Shaping a minibinder against RuvA

The target is RuvA from Coprothermobacter, a subunit of the complex that drives Holliday junction branch migration. The starting design, a 65-residue binder with three helices, lies against a largely hydrophobic site made of strands and loops.

Target sequence: MLLKVSGTLSQEDESYWFSLKTGLSIEVTRCTTRAGDGEYLFFVSFDNDIRVFVFSNKEEFGLFQVLKNVKGVGNIKASRILSLYDVQQLLNMIKAGDEHELALLPGIGERTAKRIVAELSGRLTHTRHDFDNDFMEVVNAACDLGYERNVVTELLNGSSEWRDKTLEDALRWVIRELNKKA

Starting binder sequence: RDERFRNAARFLTQELLKALINGDSGPESIREVLREFYEDMDLTPEEAEEVFDEALEFLERAIRR

Modelled complex:
């Protein structure tokens, strides 16, 4: 689930920090070209260690979720891409089939760049819900319980009530909604 | 570590961060997060201790004044 947070995103040496109004600062991994004061979104992940990824909007988070699941790209490489290119720049590169520019990034070769272009080429025309981790987590969890993906997807796209809930509460909401009779 | 452990550690860390971000970082709020965590998770006592240690290591590393 994404946490909405107001504060200041800044760089100190080679690290990024998010300063809360309370005086606390949180070390974060930048997944946006934005910096400074504003409202941001946090995503907590655990691959080898626990990390907080920070986004300026849900479109960036949606792209992050797609990018990190491309073979040869992980959370760190996805974050680097999103820290260098805004959503429009990425969209333009994908539509142009310009894998050469992506292949110049450290740790991304031509084979991985082609996978990125292929995976993203149709997805940037979808609603932002299709790129949203909360959306995909709820859909996948409901499908694991036996519900049909298309039915769950239509339900979640038709309401935002589930978005302010934990995964468990969102699933309870989905189950309750799908058990209602028309 | 397996997917179940990583998900539990991620969830606990997210709930602790939510409390800190919302200013609900007093001892009672933190105890409530931990109590709900232990009640809601299907973990052995050993697994729960390891999950808690992982979240604490993150907070000690990543949070500063």
């Amino acid at each position: 689930m994404l946490l909405k947070v107001s504060g200041t995103l800044s760089q100190e040496d080679e690290s990024y920090w998010f300063s809360l109004k309370t005086g606390l600062s949180i070390e974060v991994t930048r997944c946006t070209t934005r910096a400074g004061d504003g409202e941001y979104l946090f995503f907590v992940s655990f691959d080898n260690d626990i990390r907080v990824f920070v986004f300026s909007n849900k479109e960036e988070f949606g792209l992050f979720q797609v990018l990190k699941n491309v073979k040869g790209v992980g959370n760190i490489k996805a974050s680097r891409i999103l820290s260098l290119y805004d959503v429009q720049q990425l969209l333009n590169m994908i539509k142009a089939g310009d894998e050469h520019e992506l292949a110049l990034l450290p740790g991304i070769g031509e084979r991985t760049a082609k996978r990125i272009v292929a995976e993203l080429s149709g997805r940037l025309t979808h609603t932002r819900h299709d790129f949203d981790n909360d959306f995909m987590e709820v859909v996948n969890a409901a499908c694991d319980l036996g519900y049909e993906r298309n039915v769950v997807t239509e339900l979640l796209n038709g309401s935002s009530e589930w978005r302010d809930k934990t995964l468990e509460d969102a699933l309870r909401w989905v189950i309750r909604e799908l058990n209602k009779k028309a | 570590r397996d997917e179940r452990f990583r998900n539990a550690a991620r969830f606990l860390t997210q709930e602790l961060l939510k409390a800190l971000i919302n200013g609900d970082s007093g001892p009672e709020s933190i105890r409530e997060v931990l109590r709900e965590f232990y009640e809601d998770m299907d973990l052995t006592p050993e697994e729960a201790e390891e999950v808690f240690d992982e979240a604490l290591e993150f907070l000690e590393r990543a949070i500063r004044r």

All structures and binding effects here are computed, not measured. Each mutant is built on and compared with the working design, the best so far.

How does Arg6Met/Leu20Ile compare with the starting design? It is predicted to bind comparably, so the start remains the working design. In the binder's first helix, Met6 rests on target Phe46 as arginine did, suggesting that the charge is dispensable, and position 20 still only grazes the target.

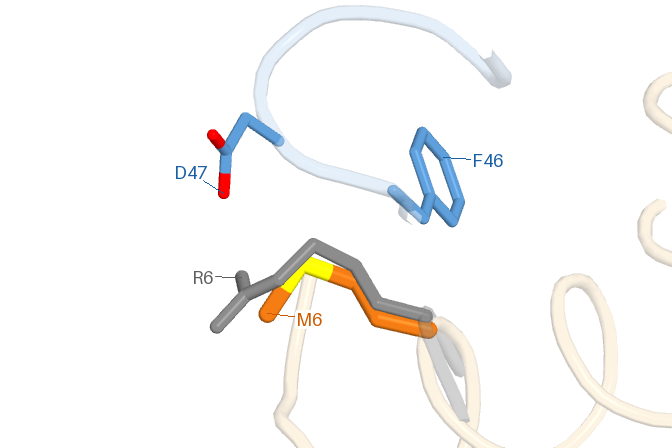
Arg6Met beside target Phe46 and Asp47, with the old side chain gray, the new one orange and target residues blue. These views use one predicted model apiece and draw its polar contacts as dashes; the text counts only contacts that most of the models share.

Is binding preserved in Gln14Phe/Lys18His? No, predicted binding falls sharply, and no reliable complex emerges. In the first helix, Gln14 lay against target Met1, Leu3 and Val44, and Lys18 against target Leu3. Rigid rings may fit poorly where these flexible chains sat.

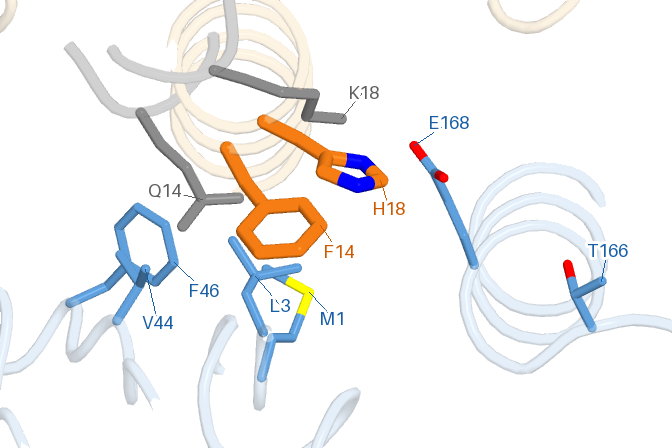
Gln14Phe/Lys18His with target Met1, Leu3, Val44 and Phe46.

Does Leu20Gln/Ile63Ala improve binding? No, predicted binding declines steeply, and the binder's placement becomes uncertain. Ile63, in the binder's tail, covered target Leu24 and Ile26, while binder Leu20 just brushed target Leu20. Both mutations remove hydrophobic surface, so either could be responsible.

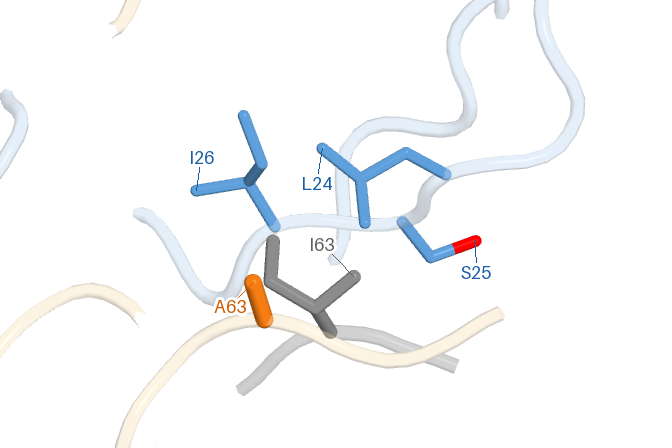
Ile63Ala with target Leu24, Ser25 and Ile26.

Does Arg10His/Glu54Asp disrupt the association? Yes, it is predicted to weaken. Binder position 10 trades target Val44 and Ser45 for Phe46 and a hydrogen bond to the Leu145 backbone. In the third helix, the shorter Asp54 loses glutamate's contact with target Phe46 and Ile50, perhaps for lack of reach.

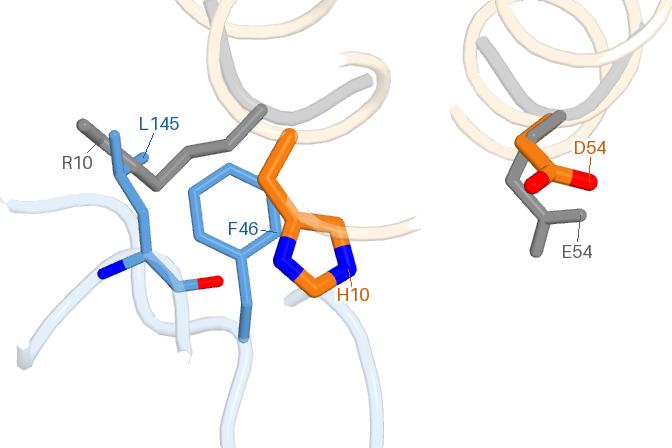
Arg10His/Glu54Asp near target Phe46 and Leu145, with the old binder laid onto the new pose.

Is there any benefit from Arg6Trp/Phe58Ile? None: the pair is a large predicted liability, with no dependable pose. Binder Arg6 lay on target Phe46, and Phe58, in the third helix, on target Ile50 and Val52. Tryptophan may crowd the first spot, or isoleucine underfill the second.

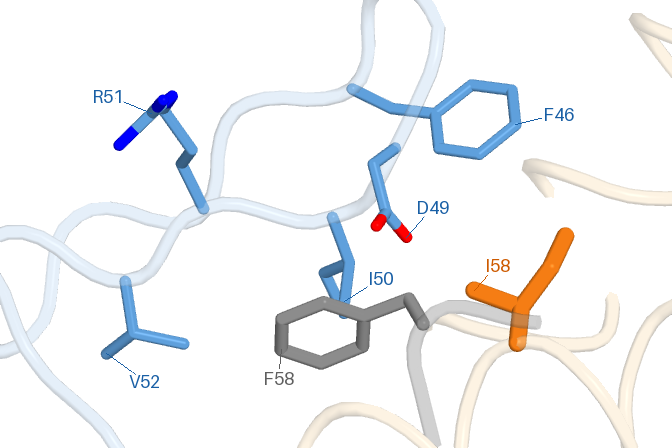
Phe58Ile with target Phe46, Ile50 and Val52.

Following Glu15Arg/Ala62Ile, how does the binder compare? It is predicted to bind better, and this mutant becomes the working design. At the end of the third helix, Ile62 keeps alanine's backbone hydrogen bond to target Glu27 and adds packing on target Ile26 and Ile50. That hydrophobic fit is a plausible cause, as binder position 15 has no steady contact before or after. The pose also shifts: binder Phe5, Arg6 and Ala9 leave target Phe46, Asn7 meets target Gly146 and Tyr147, and Arg10 bonds to the backbone of target Leu145.

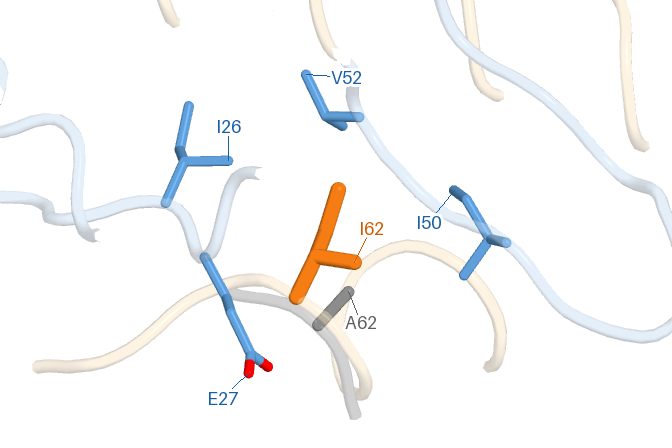
Ala62Ile with target Ile26, Glu27, Ile50 and Val52, with the old binder laid onto the new pose.

Does binding survive Ile21Val/Phe58Arg intact? No, it is predicted to be reduced. In the first helix, Val21 keeps target Val5, Leu20 and Phe42 but loses Leu3. Binder Arg58 still lies on target Phe46 and Ile50, though it brings a charge to a hydrophobic surface. Either change could be costly.

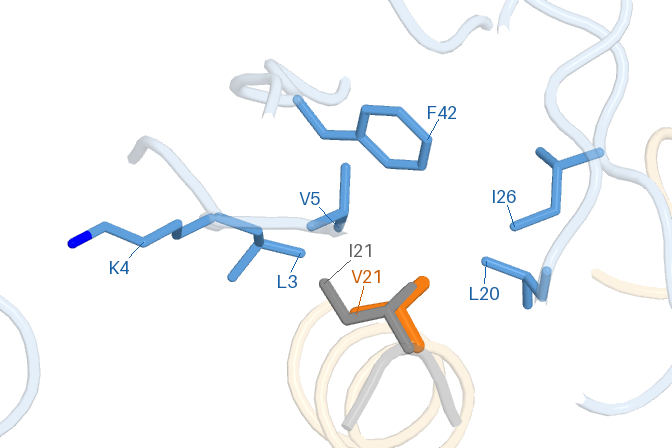
Ile21Val with target Leu3, Val5, Leu20 and Phe42.

Is Leu43Tyr/Ile63Val an improvement? Yes, predicted binding improves, and both mutations join the working design. Binder Val63 settles on target Leu24, where isoleucine in the shifted pose only skimmed target residues 24 to 26. In a binder loop, Tyr43 lightly touches target Ile175 and Asn179, where leucine had no steady contact. A closer tail fit, the longer ring, or both may help.

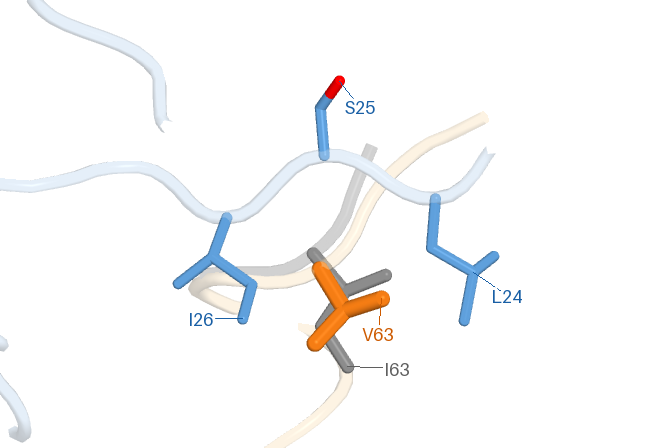
Ile63Val with target Leu24, Ser25 and Ile26.

Is the association disturbed by Arg15Pro/Val63Ile? Yes, it weakens in the model. Binder Ile63 returns to a glancing contact, and Pro15 loses arginine's light touch on target Glu168. Proline also tends to distort helices, which may explain why binder Arg10, Gln14 and Lys18 lose contacts too.

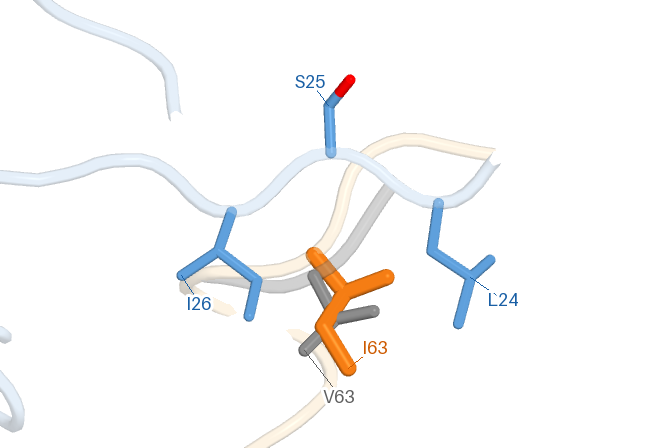
Val63Ile with target Leu24, Ser25 and Ile26.

Does Asn22Met/Phe58Val bring any benefit? No, it carries a large predicted cost. Binder Met22 gives up a faint contact with target Lys4, while Val58 still meets target Phe46 and Ile50. The contacts hardly explain so large a drop, although valine offers less surface than phenylalanine and suits helices poorly.

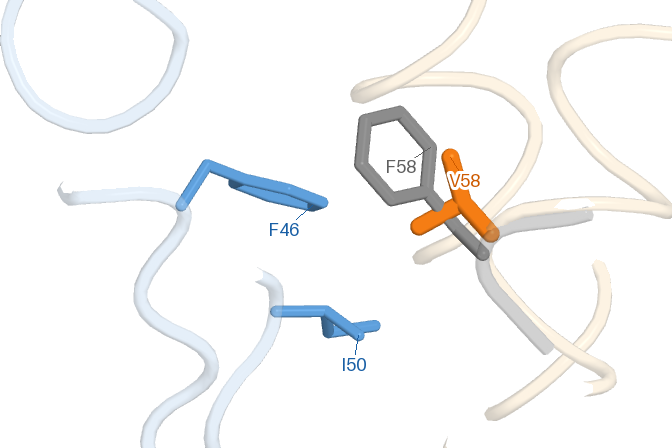
Phe58Val with target Phe46 and Ile50.

How does the binder fare with Met41Phe/Arg61Lys? Predicted binding is comparable, and the working design stays. In the binder loop, Phe41 covers target Arg172, Ile175 and Arg176 as methionine did. In the third helix, Lys61 keeps arginine's salt bridge to target Asp49. Each replacement seems to supply the same essential chemistry.

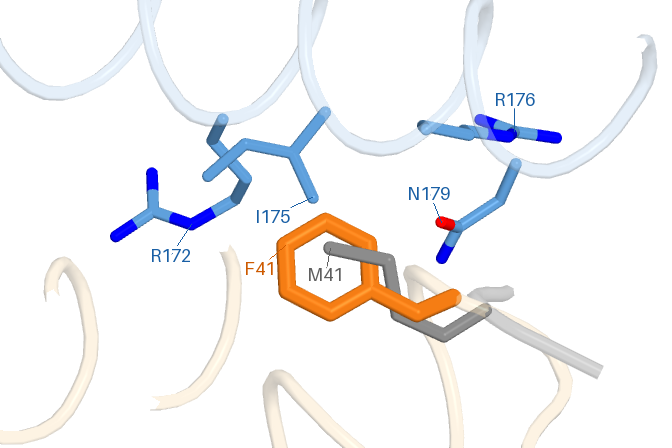
Met41Phe with target Arg172, Ile175, Arg176 and Asn179.

Is binding preserved in Arg31Glu/Leu56Val? Yes, it is predicted to be essentially unchanged, so neither mutation is kept. These positions, in the binder's second and third helices, have no steady target contact before or after, which probably explains why even a charge reversal is tolerated.

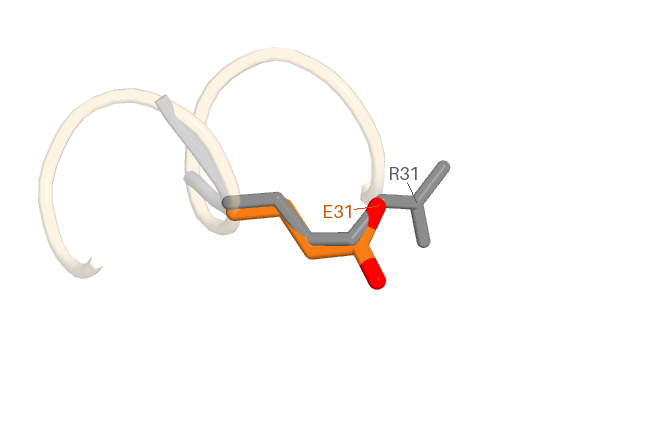
Arg31Glu, with no target residue close enough to be drawn.

Does Phe5Tyr/Glu36Tyr bind more strongly? No, it is predicted to be on a par and is not kept. In the second helix, Tyr36 retains its backbone bond to target Arg172, packs against that residue, and adds hydrogen bonds to target Asp169 and the Glu168 backbone. Binder Tyr5 newly brushes target Asn179. Extra polar contacts may only repay the cost of displacing water.

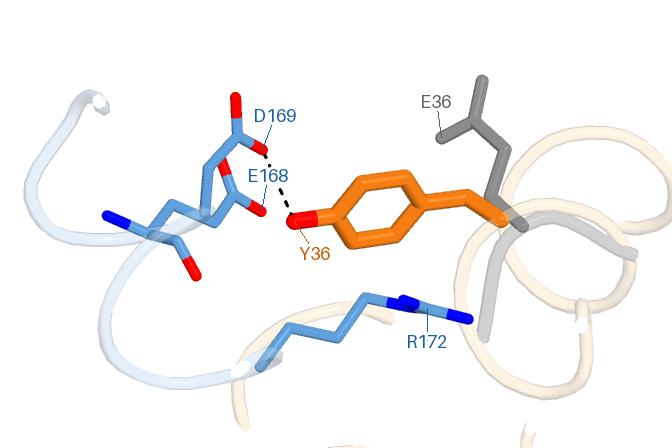
Glu36Tyr with target Glu168, Asp169 and Arg172.

Does Phe11Ala/Glu39Asp disrupt the association? No, the prediction is about level, and the working design stands. In the first helix, Phe11 touched target Leu145, Glu168, Leu171, Arg172 and Ile175, whereas alanine keeps only Leu145. Binder Asp39 preserves its backbone bond to target Arg172. New bonds from binder Arg15 to target Glu168 and Asp169 may offset the lost packing.

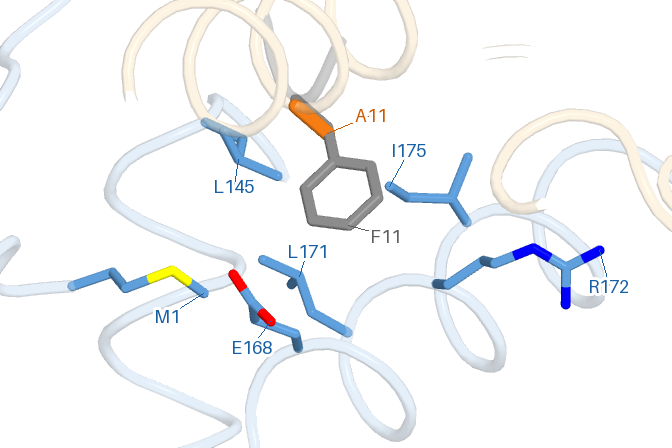
Phe11Ala with target Leu145, Glu168, Leu171, Arg172 and Ile175.

Is anything gained from Gly23Lys/Phe37Tyr? No, the pair is a predicted liability. Binder Lys23 loses glycine's slight contact with target Thr22, and the backbones of binder residues 36, 37 and 39 all release target Arg172. Replacing a loop glycine or adding a hydroxyl in the second helix may reposition this stretch.

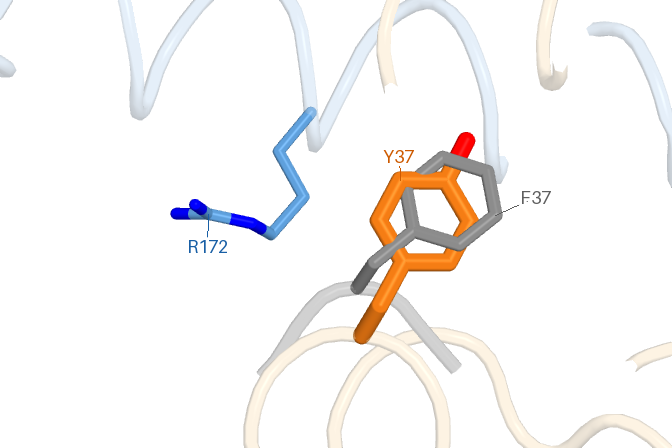
Phe37Tyr with target Arg172.

Where does Arg4Phe/Gln14Val stand against the working design? It is predicted to bind about equally and is not adopted. Binder Phe4 swaps a faint contact with target Ala182 for others with Tyr147 and Leu178. Binder Val14 adds target Leu3 and Val44 to Met1 and Phe46, but Arg10 loses its bond to the target Phe46 backbone. Position 14 apparently accepts a small hydrophobic residue.

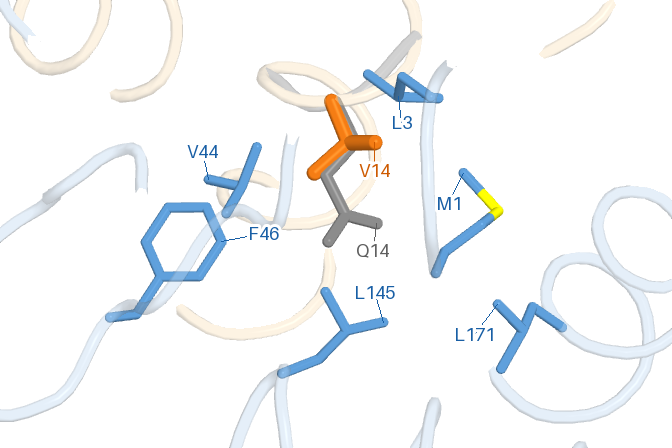
Gln14Val with target Met1, Leu3, Val44 and Phe46.

Is binding maintained in Arg61Met/Arg64Trp? No, predicted binding is reduced. Uncharged binder Met61 loses the salt bridge to target Asp49. In the tail, Trp64 gives up arginine's packing on target Trp17 and its backbone bond to Ser25, and binder Ile62 loses its bond to target Glu27. The tail seems to loosen from the target's strand.

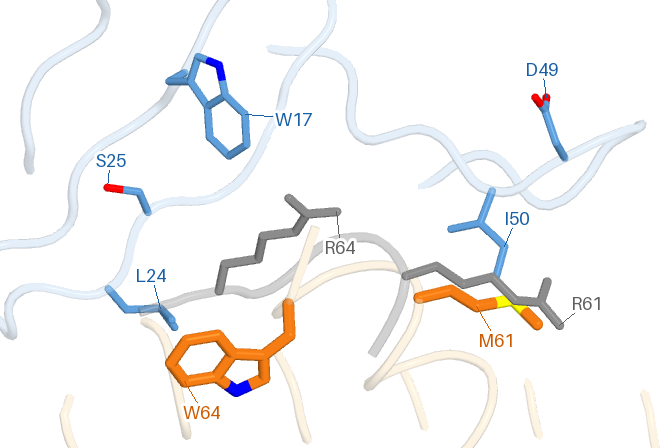
Arg61Met/Arg64Trp with target Trp17, Ser25, Asp49 and Ile50.

Does Asp40Gln/Arg64Trp improve binding? No, it declines in the model. Here binder Trp64 keeps arginine's contacts, so tail detachment cannot explain both tryptophan mutants. In the binder loop, Gln40 engages target Arg172 and Arg176 more closely than aspartate did, but removes a negative charge beside them. Binder residues 36 and 37 also lose their backbone bonds to target Arg172, which may contribute.

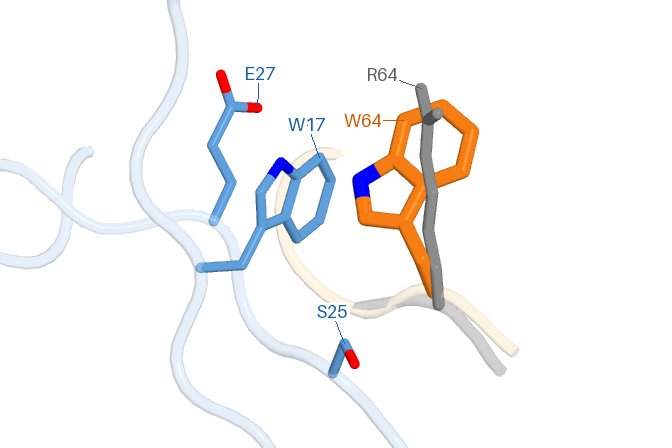
Arg64Trp with target Trp17, Ser25 and Glu27.

The best design overall carries Glu15Arg/Leu43Tyr/Ala62Ile/Ile63Val. It is predicted to bind far better than the start, with a confidently modelled interface.

Final binder sequence: RDERFRNAARFLTQRLLKALINGDSGPESIREVLREFYEDMDYTPEEAEEVFDEALEFLERIVRR

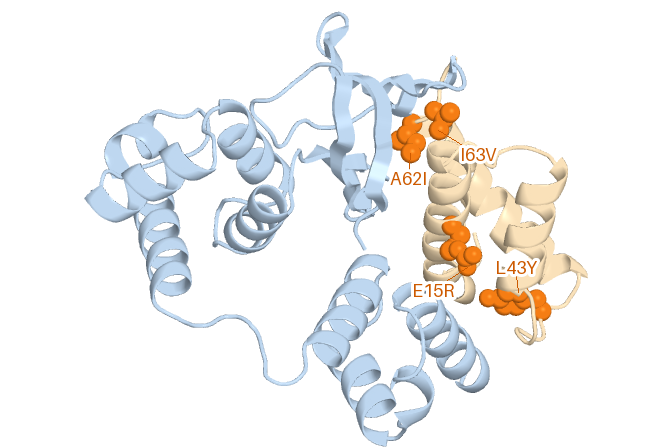
The final complex, with the target pale blue, the binder pale orange and the side chains changed from the start as orange spheres.

The predictions favor well-fitted hydrophobic side chains on the target's strands and loops: binder Ile21 on target Leu3, Val5, Leu20 and Phe42, Phe58 on target Phe46 and Ile50, Ile62 on target Ile26 and Ile50, and Val63 on target Leu24. Around them, the favored design pairs its backbone with target Ser25 and Glu27, keeps Arg64 on target Trp17, and offers target Asp49 a positive residue at binder position 61.

On the target's helical side, the predictions favor methionine or phenylalanine at binder position 41, with Tyr43 nearby and the backbone of binder residues 36 to 39 holding target Arg172. Binder Arg10 bonds to the target backbone at Phe46 and Leu145, while Phe11 appears replaceable despite its broad contact.

The predictions argue against replacing binder Phe58, putting rings at 14 and 18 together, and using proline at 15, alanine at 63 or tryptophan at 64. Because every mutation came with a partner, these preferences remain inferences about the individual positions.